# Fitting a minibinder to an SHS2 domain surface

A surface made of an exposed helix and neighbouring strands poses an awkward chemical problem. Carboxylates, hydroxyls and backbone groups sit among nonpolar patches, and a binder has to cover the patches while replacing the water it strips from the polar groups. The target here is an SHS2 domain-containing protein from Bacteroidota, possibly just one domain of it.

Target sequence: MKVEYLPHTADIRMRITAAHLQELFHVGIIGMGNILKENFCLQDYPFDQKLKIEITASDPTCLLIDFLSEVLSVSCTEKGIFCKVIFIEFTPIKTIAEIYGKHVFGFDEEIKAVTYHEADIFKNNDGHWETMVVFDI

Starting binder, 85 residues: DRREELYRRYQRLRYLKIYLARRAAERGIAYSEEFKSLYEELRELFREAGSMERIFYLEEEEEEEAERFLERAEALIRRLARLLA

Modelled complex:
Amino acid sequence: MKVEYLPHTADIRMRITAAHLQELFHVGIIGMGNILKENFCLQDYPFDQKLKIEITASDPTCLLIDFLSEVLSVSCTEKGIFCKVIFIEFTPIKTIAEIYGKHVFGFDEEIKAVTYHEADIFKNNDGHWETMVVFDI
Amino acid sequence: DRREELYRRYQRLRYLKIYLARRAAERGIAYSEEFKSLYEELRELFREAGSMERIFYLEEEEEEEAERFLERAEALIRRLARLLA
């Protein structure tokens, strides 16, 4: 009888849907925030962090992944979780957004990357925008 | 092939960017002016590069631009890593 423990990569697969493309991005940062710290974006905390980010990409799917990746980066450097976004500019290939968050003393989960795996924004049968987002933890 | 290699380097850089942010915050140096300045340079460089998927659509001369981006980003990563040593 033999027991071996091998290194492995764990993934979290998040499905998001929204009636509008901007809302899809907002739901995305809420979902990511709740992974970083369980149910954090479900709470009504007063925000104490505000930053502006700008992303340009070749299509809306890449725009979403790069947007989430930048919010993750800011979350790590500022030790905060961002639950709200206001879009100053939003097109299918560019966004300028203000993100609002709250300082935390630690995360429940470490996200190593927001991957492009399985990401493909499409309009589902209900007429809503939908995609998978896969996080490498 | 060359595009696959550029893609793998880009992926590694995205991973390291997040890793270094986490390490700096853990070590309490994320607020230092030196770290903040270098990390902002790295974020600006990524912003200018656009999406990772663009690497698959590059024309031959654009591969040289991608190489220059990767070299610059890798140099910044090494400098940031030294601050965490």
């Amino acid at each position: 009888m033999k027991v071996e423990y091998l290194p492995h990569t764990a993934d979290i697969r998040m499905r998001i849907t929204a009636a509008h493309l901007q809302e899809l991005f907002h739901v995305g940062i809420i979902g990511m925030g709740n992974i970083l710290k369980e149910n954090f974006c479900l709470q009504d905390y007063p925000f104490d962090q505000k930053l502006k980010i700008e992303i340009t990409a070749s299509d809306p799917t890449c725009l979403l992944i790069d947007f989430l990746s930048e919010v993750l980066s800011v979350s790590c450097t500022e030790k905060g979780i961002f639950c709200k976004v206001i879009f100053i500019e939003f097109t299918p290939i560019k966004t300028i957004a203000e993100i609002y968050g709250k300082h935390v003393f630690g995360f429940d989960e470490e996200i190593k990357a927001v991957t492009y795996h399985e990401a493909d924004i499409f309009k589902n049968n209900d007429g809503h925008w939908e995609t998978m987002v896969v996080f490498d933890i | 092939d060359r595009r696959e290699e550029l893609y793998r380097r880009y992926q590694r850089l995205r991973y390291l960017k997040i890793y270094l942010a986490r390490r700096a915050a853990e070590r309490g140096i994320a607020y230092s002016e030196e770290f903040k300045s270098l990390y902002e340079e790295l974020r600006e460089l990524f912003r200018e590069a656009g999406s990772m998927e663009r690497i698959f659509y590059l024309e031959e001369e654009e591969e040289e631009e991608a190489e220059r981006f990767l070299e610059r980003a890798e140099a910044l990563i090494r400098r940031l890593a030294r601050l965490l040593a």

The structures are predicted, and every binding outcome is computed from them rather than measured. Each variant is made from, and compared with, the best design so far, called the template. The starting binder is the first template, and it has no reliable modelled position on the target.

## 1. E48Q/S51G

E48Q/S51G is predicted to improve binding greatly and becomes the template. The binder now settles into a defined position. Q48, in its second helix, makes no lasting target contact, while G51, in the following loop, only grazes target T56, A57 and S58. Removing a negative charge near an acidic surface may help, as may a more flexible loop, but these sparse contacts do not explain the gain.

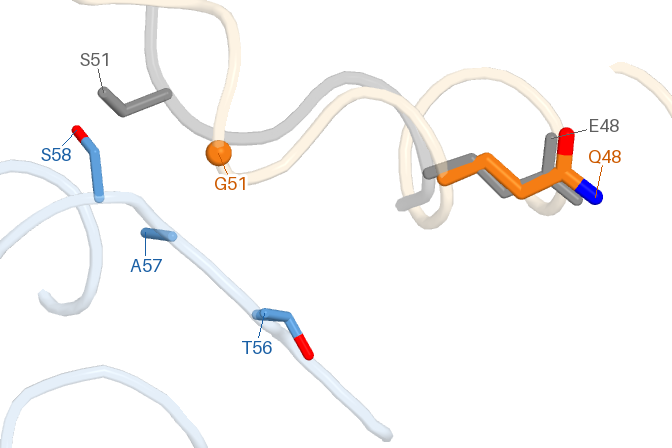
S51G and E48Q near target T56, A57 and S58, with the old binder overlaid on the new pose, old side chains gray, new ones orange and target residues blue. Each close-up shows one of several predicted models, with close polar atoms joined by dashes; some don't hold up in repeat predictions, and the text doesn't count them.

## 2. Y10K/Y15H

Y10K/Y15H comes out far behind in the prediction. In the template's first helix, Y10 lies against target Y116 and hydrogen bonds to it, while Y15 covers target K112, A113 and D136 and hydrogen bonds to the aspartate. The variant has no dependable placement, perhaps because lysine and histidine cannot match tyrosine's broad ring and projecting hydroxyl.

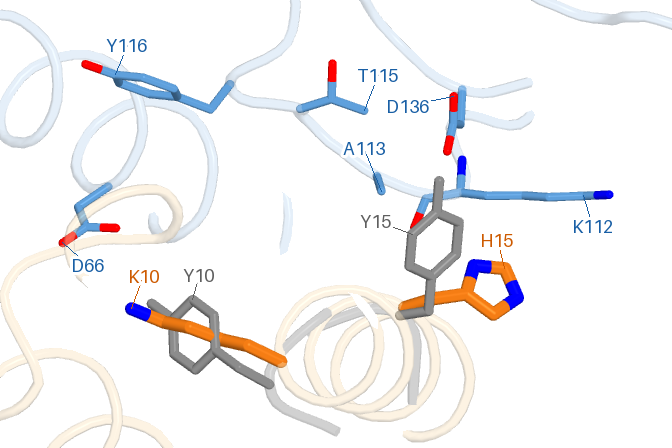
Y15H and Y10K beside target K112, A113, Y116 and D136.

## 3. Q11Y/A21S/R22Y

Q11Y/A21S/R22Y is expected to hurt binding badly, and the docking becomes uncertain. Binder Q11 normally rests on target Y116, and binder A21 brushes target S73, C76 and T77. Binder R22 leans on target C76 and forms a salt bridge with target E110. Tyrosine cannot supply that charge, a plausible cost, though the other mutations may contribute.

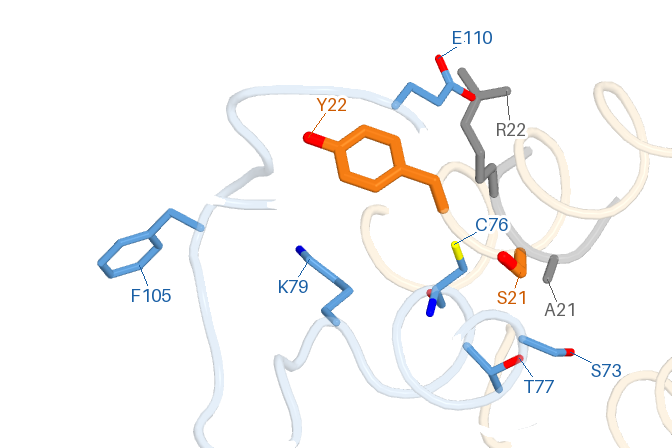
R22Y and A21S near target S73, C76, T77 and E110.

## 4. R14Q/G51I

With R14Q/G51I, the modelled interface deteriorates sharply and no clear arrangement remains. Binder R14 hydrogen bonds to target S69 and the backbone of target V114 while lying against target Y116, tying the target's helix and strand together. Glutamine is probably too short to do the same, and isoleucine may also crowd or stiffen the binder loop.

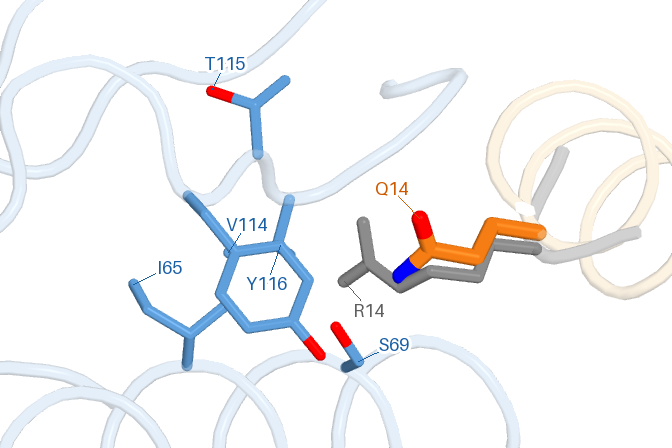
R14Q among target S69, V114 and Y116.

## 5. R22H/R47Y/G51F

R22H/R47Y/G51F is a much poorer predicted binder, with no settled orientation. Histidine, short and mostly neutral, is unlikely to preserve binder R22's salt bridge to target E110. Rings also replace binder R47, which rests against target E54, and the tiny binder G51. Either lost charge or added bulk could be responsible.

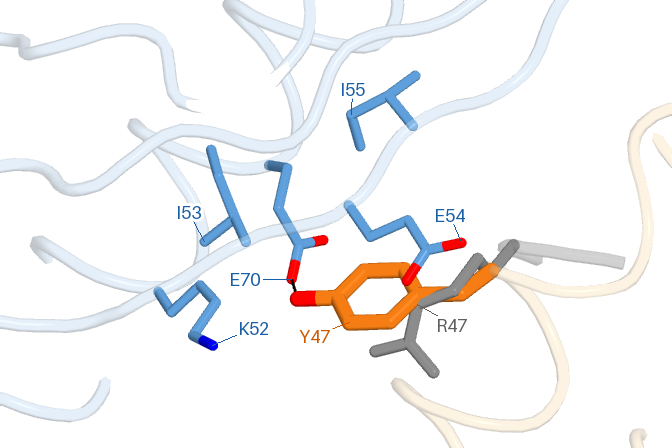
R47Y near target I53, E54, I55 and E70.

## 6. Y10F/Y15D/Y57T

Y10F/Y15D/Y57T is predicted to impair binding severely, leaving the binder's position unresolved. F10 keeps the ring but lacks the hydroxyl that bonds to target Y116. D15 looks more damaging, since it puts a carboxylate where tyrosine donates a hydrogen bond to target D136. Binder Y57 has no persistent target contact to lose.

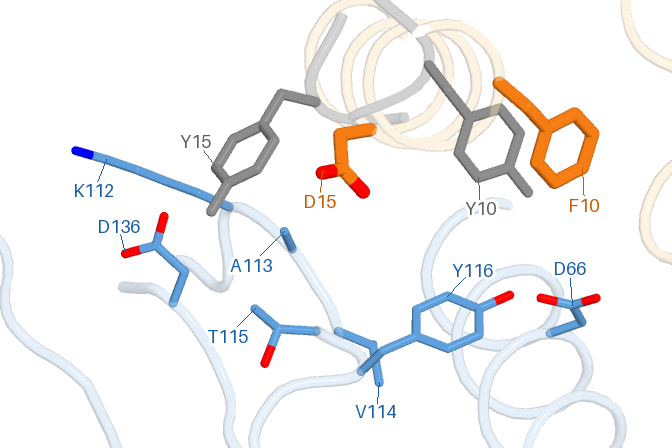
Y15D and Y10F beside target K112, A113, Y116 and D136.

## 7. Q11R/G51S

The prediction puts Q11R/G51S far behind the template, without a trustworthy docking. Arginine changes the size and charge of a binder residue touching target Y116, and serine restores the starting residue in the loop. This fits a preference for glycine at binder position 51, but Q11R could equally explain it.

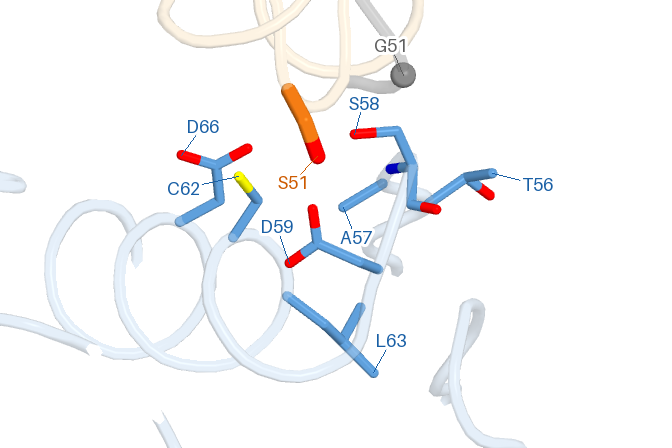
G51S near target T56, A57 and S58, with the variant overlaid on the template's pose.

## 8. Q11F/R54G

Q11F/R54G is expected to hurt considerably, and the model cannot place the binder reliably. Binder R54 lies along target S58 and C62 and pairs with target D59, all of which needs a side chain that glycine lacks. Phenylalanine at binder position 11 could in principle stack on target Y116, but no such benefit shows in this combination.

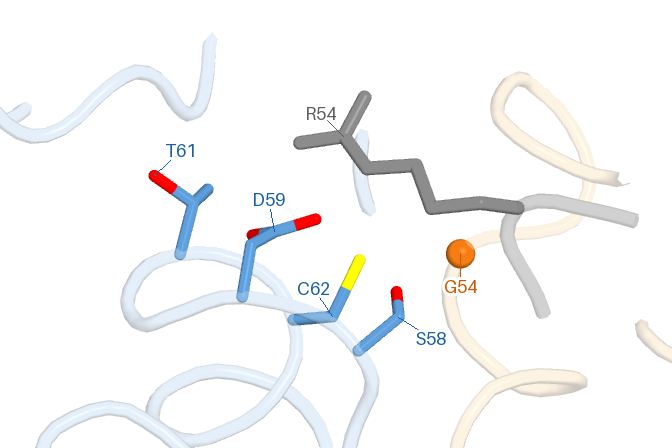
R54G beside target S58, D59 and C62.

## 9. R14L/E53K

The modelled interface deteriorates greatly with R14L/E53K, losing its defined geometry. Binder E53 touches target C62 and Y116 and sits near the like charge of target D66, so lysine looks sensible on paper. However, leucine cannot make binder R14's hydrogen bonds to target S69 and V114, which may mask any benefit of the charge reversal.

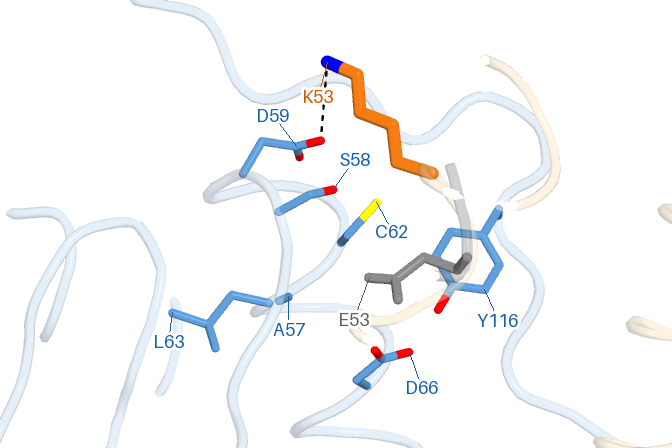
E53K near target C62, D66 and Y116.

## 10. I18T/A21R/E53M

I18T/A21R/E53M makes a far poorer predicted binder with no clear docking mode. Binder I18 provides a compact hydrophobic contact with target L72 and S73, which the smaller, polar threonine probably fills less well. Arginine may be too large where binder A21 skims the target helix. Methionine removes the charge near target D66, but its own effect is hidden.

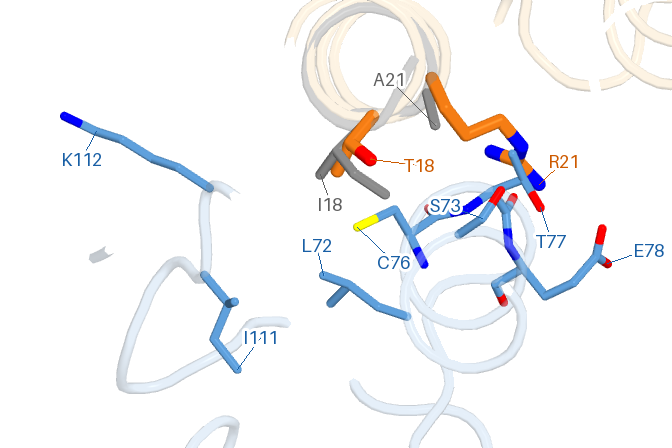
I18T and A21R near target L72, S73, C76 and T77, with the variant overlaid on the template's pose.

## 11. R22V/R47Q

R22V/R47Q is predicted to impair binding heavily, and the placement is again doubtful. Valine has neither the reach nor the charge of binder R22 for target E110, and glutamine alters the contact that binder R47 makes with target E54. Tyrosine, histidine and valine at position 22 all appear in losing variants, suggesting that the salt bridge matters.

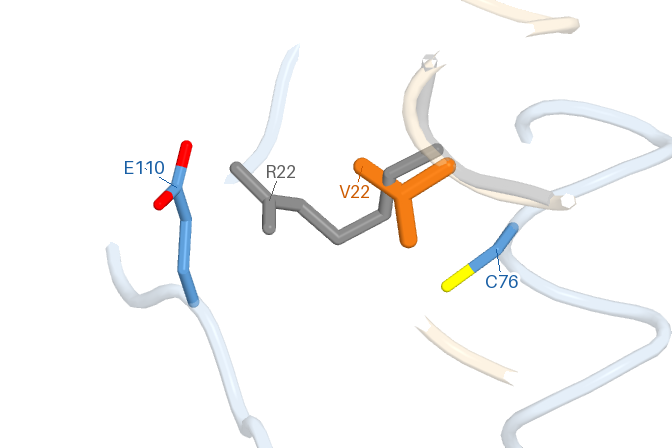
R22V beside target C76 and E110, with the variant overlaid on the template's pose.

## 12. E5D/R47N/A49G

With E5D/R47N/A49G, the modelled interface improves, and all three mutations enter the template. Where binder R47 rests on target E54, N47 sits against target I55, hydrogen bonds to target E70 and makes a backbone-to-backbone hydrogen bond with target T56. A short amide seems to suit this close approach to the strand. Binder positions 5 and 49 have no lasting target contact before or after, though G49 could help by reshaping the helix end.

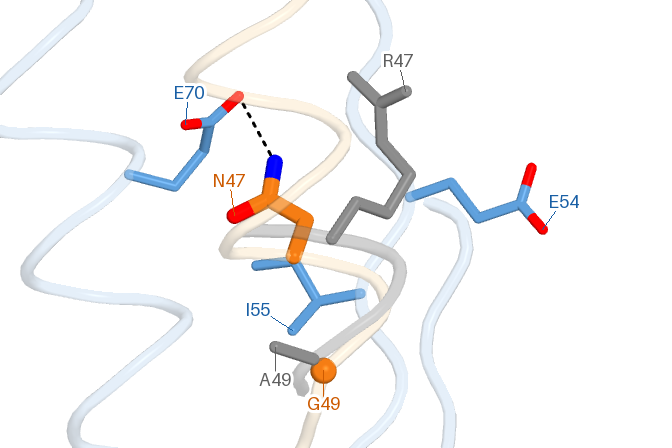
R47N and A49G near target E54, I55 and E70.

## 13. K17L/R54H

K17L/R54H comes out well behind the new template in the prediction. Binder K17 hydrogen bonds to target S73, whereas L17 finds no regular partner. Binder R54 makes no consistent contact in this template, and H54 gains a hydrogen bond to target D59. That gain is evidently not enough, and losing the lysine's amine beside a polar, acidic helix is a likely cost.

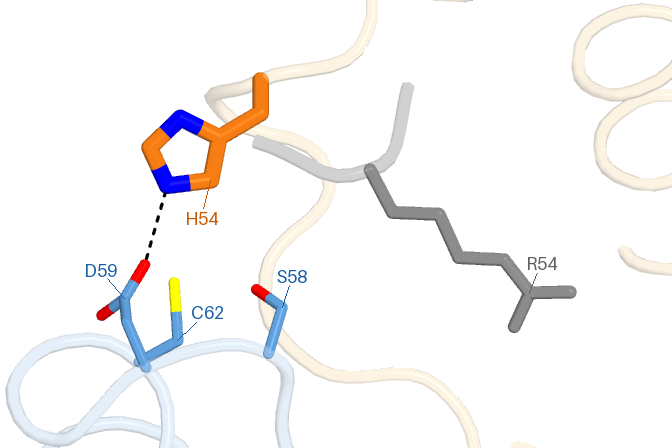
R54H near target S58, D59 and C62, with the old binder overlaid on the new pose.

## 14. R14M/Y15R

R14M/Y15R is expected to hurt binding substantially. Binder M14 still touches target Y116 but gives up the hydrogen bonds to target S69 and V114. Binder R15 forms a salt bridge with target D136 but loses tyrosine's coverage of target K112 and A113. Each residue keeps only part of its predecessor's job, and the new charge pair apparently cannot make up the difference.

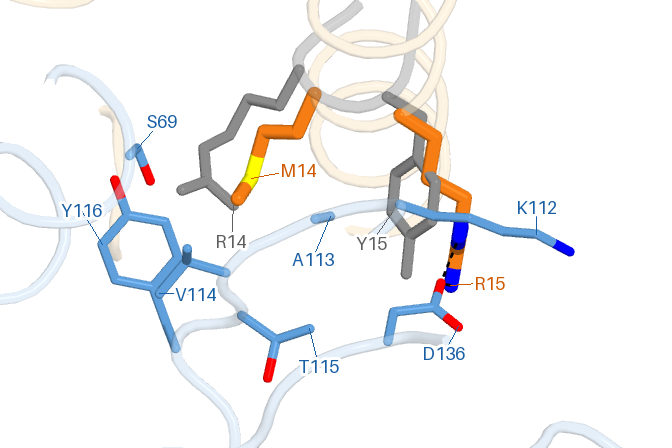
R14M and Y15R among target S69, K112, A113, V114, Y116 and D136.

## 15. I18R/N47S

I18R/N47S is a far poorer predicted binder and has no well-defined position. Binder I18 nestles against target L72, S73 and K112, so arginine would bring a positive charge beside a leucine and a lysine. Serine at binder position 47 may be too short to reproduce asparagine's hydrogen bond with target E70.

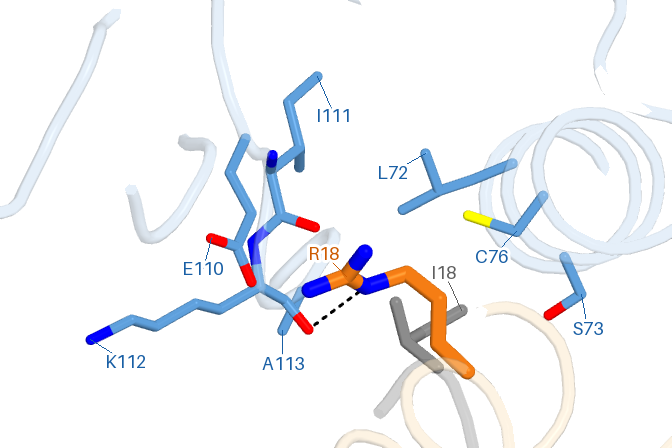
I18R near target L72, S73 and K112.

## 16. Y31V/M52A

Y31V/M52A is predicted to impair binding markedly. Binder Y31 makes glancing contact with target T77 and E78, which valine loses. Binder A52 gains a contact with target Y116 that M52 lacks. These small changes do not account for so large a drop, and altered loop shapes are only a possibility.

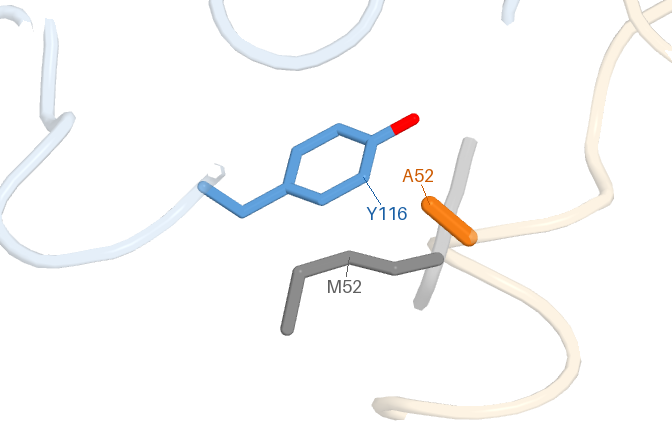
M52A beside target Y116.

## 17. Y31H/Y39F

Y31H/Y39F is expected to help binding and is kept. Binder H31 turns the tyrosine's light touch into a hydrogen bond with target E78. Binder F39 stays against target T77 but, without the hydroxyl, no longer touches target S73. Elsewhere, binder G50 gains a backbone-to-backbone hydrogen bond with target T56. The new bonds plausibly explain the gain, although neither mutation can be credited alone.

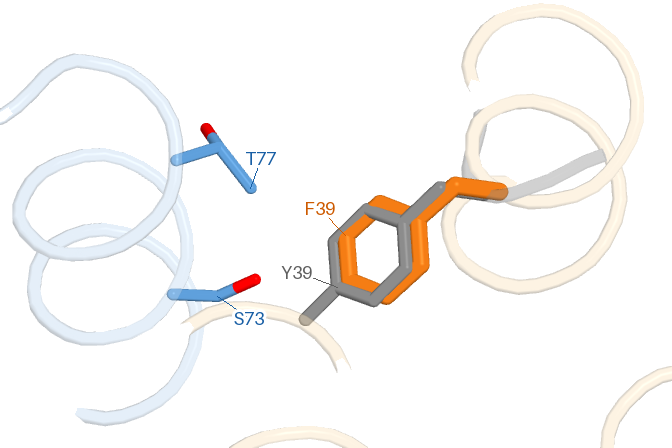
Y39F beside target S73 and T77.

## What the predictions favor on this target

The best design is variant 17, which carries E5D/Y31H/Y39F/R47N/E48Q/A49G/S51G. It is a far better predicted binder than the start, and its interface is modelled with confidence.

Final binder: DRREDLYRRYQRLRYLKIYLARRAAERGIAHSEEFKSLFEELRELFNQGGGMERIFYLEEEEEEEAERFLERAEALIRRLARLLA

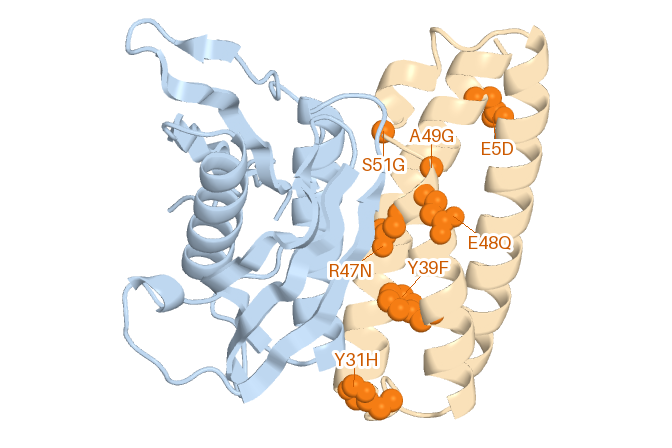
The final complex, with the target pale blue, the binder pale orange and side chains that differ from the start shown as orange spheres.

Every variant changes several residues, so preferences at single positions are inferences. Much of the modelled interface rests on the binder's first helix. The predictions favor arginine at 14 to span target S69 and V114, tyrosine at 15 to cover target K112 and A113 and bond to D136, and a compact hydrophobe at 18 against target L72. Binder Y10 and Q11 flank target Y116.

The target's acids favor positive charges or hydrogen bond donors. In the final model, binder R22 pairs with target E110, binder K17 and R43 with target E70, and binder R54 with target D59, while binder H31 bonds to target E78. Binder F39 gives target T77 a nonpolar partner. Around target T56, the predictions favor small residues, with binder N47 and G50 pairing backbone to backbone and G51 close by.

The changes to avoid are those that swap the first helix's hydrogen bonding or charged side chains for hydrophobes, put an acid opposite target D136, make binder position 18 polar, or enlarge binder G51. A new contact is also a doubtful bargain when it costs a side chain that provides both packing and hydrogen bonds.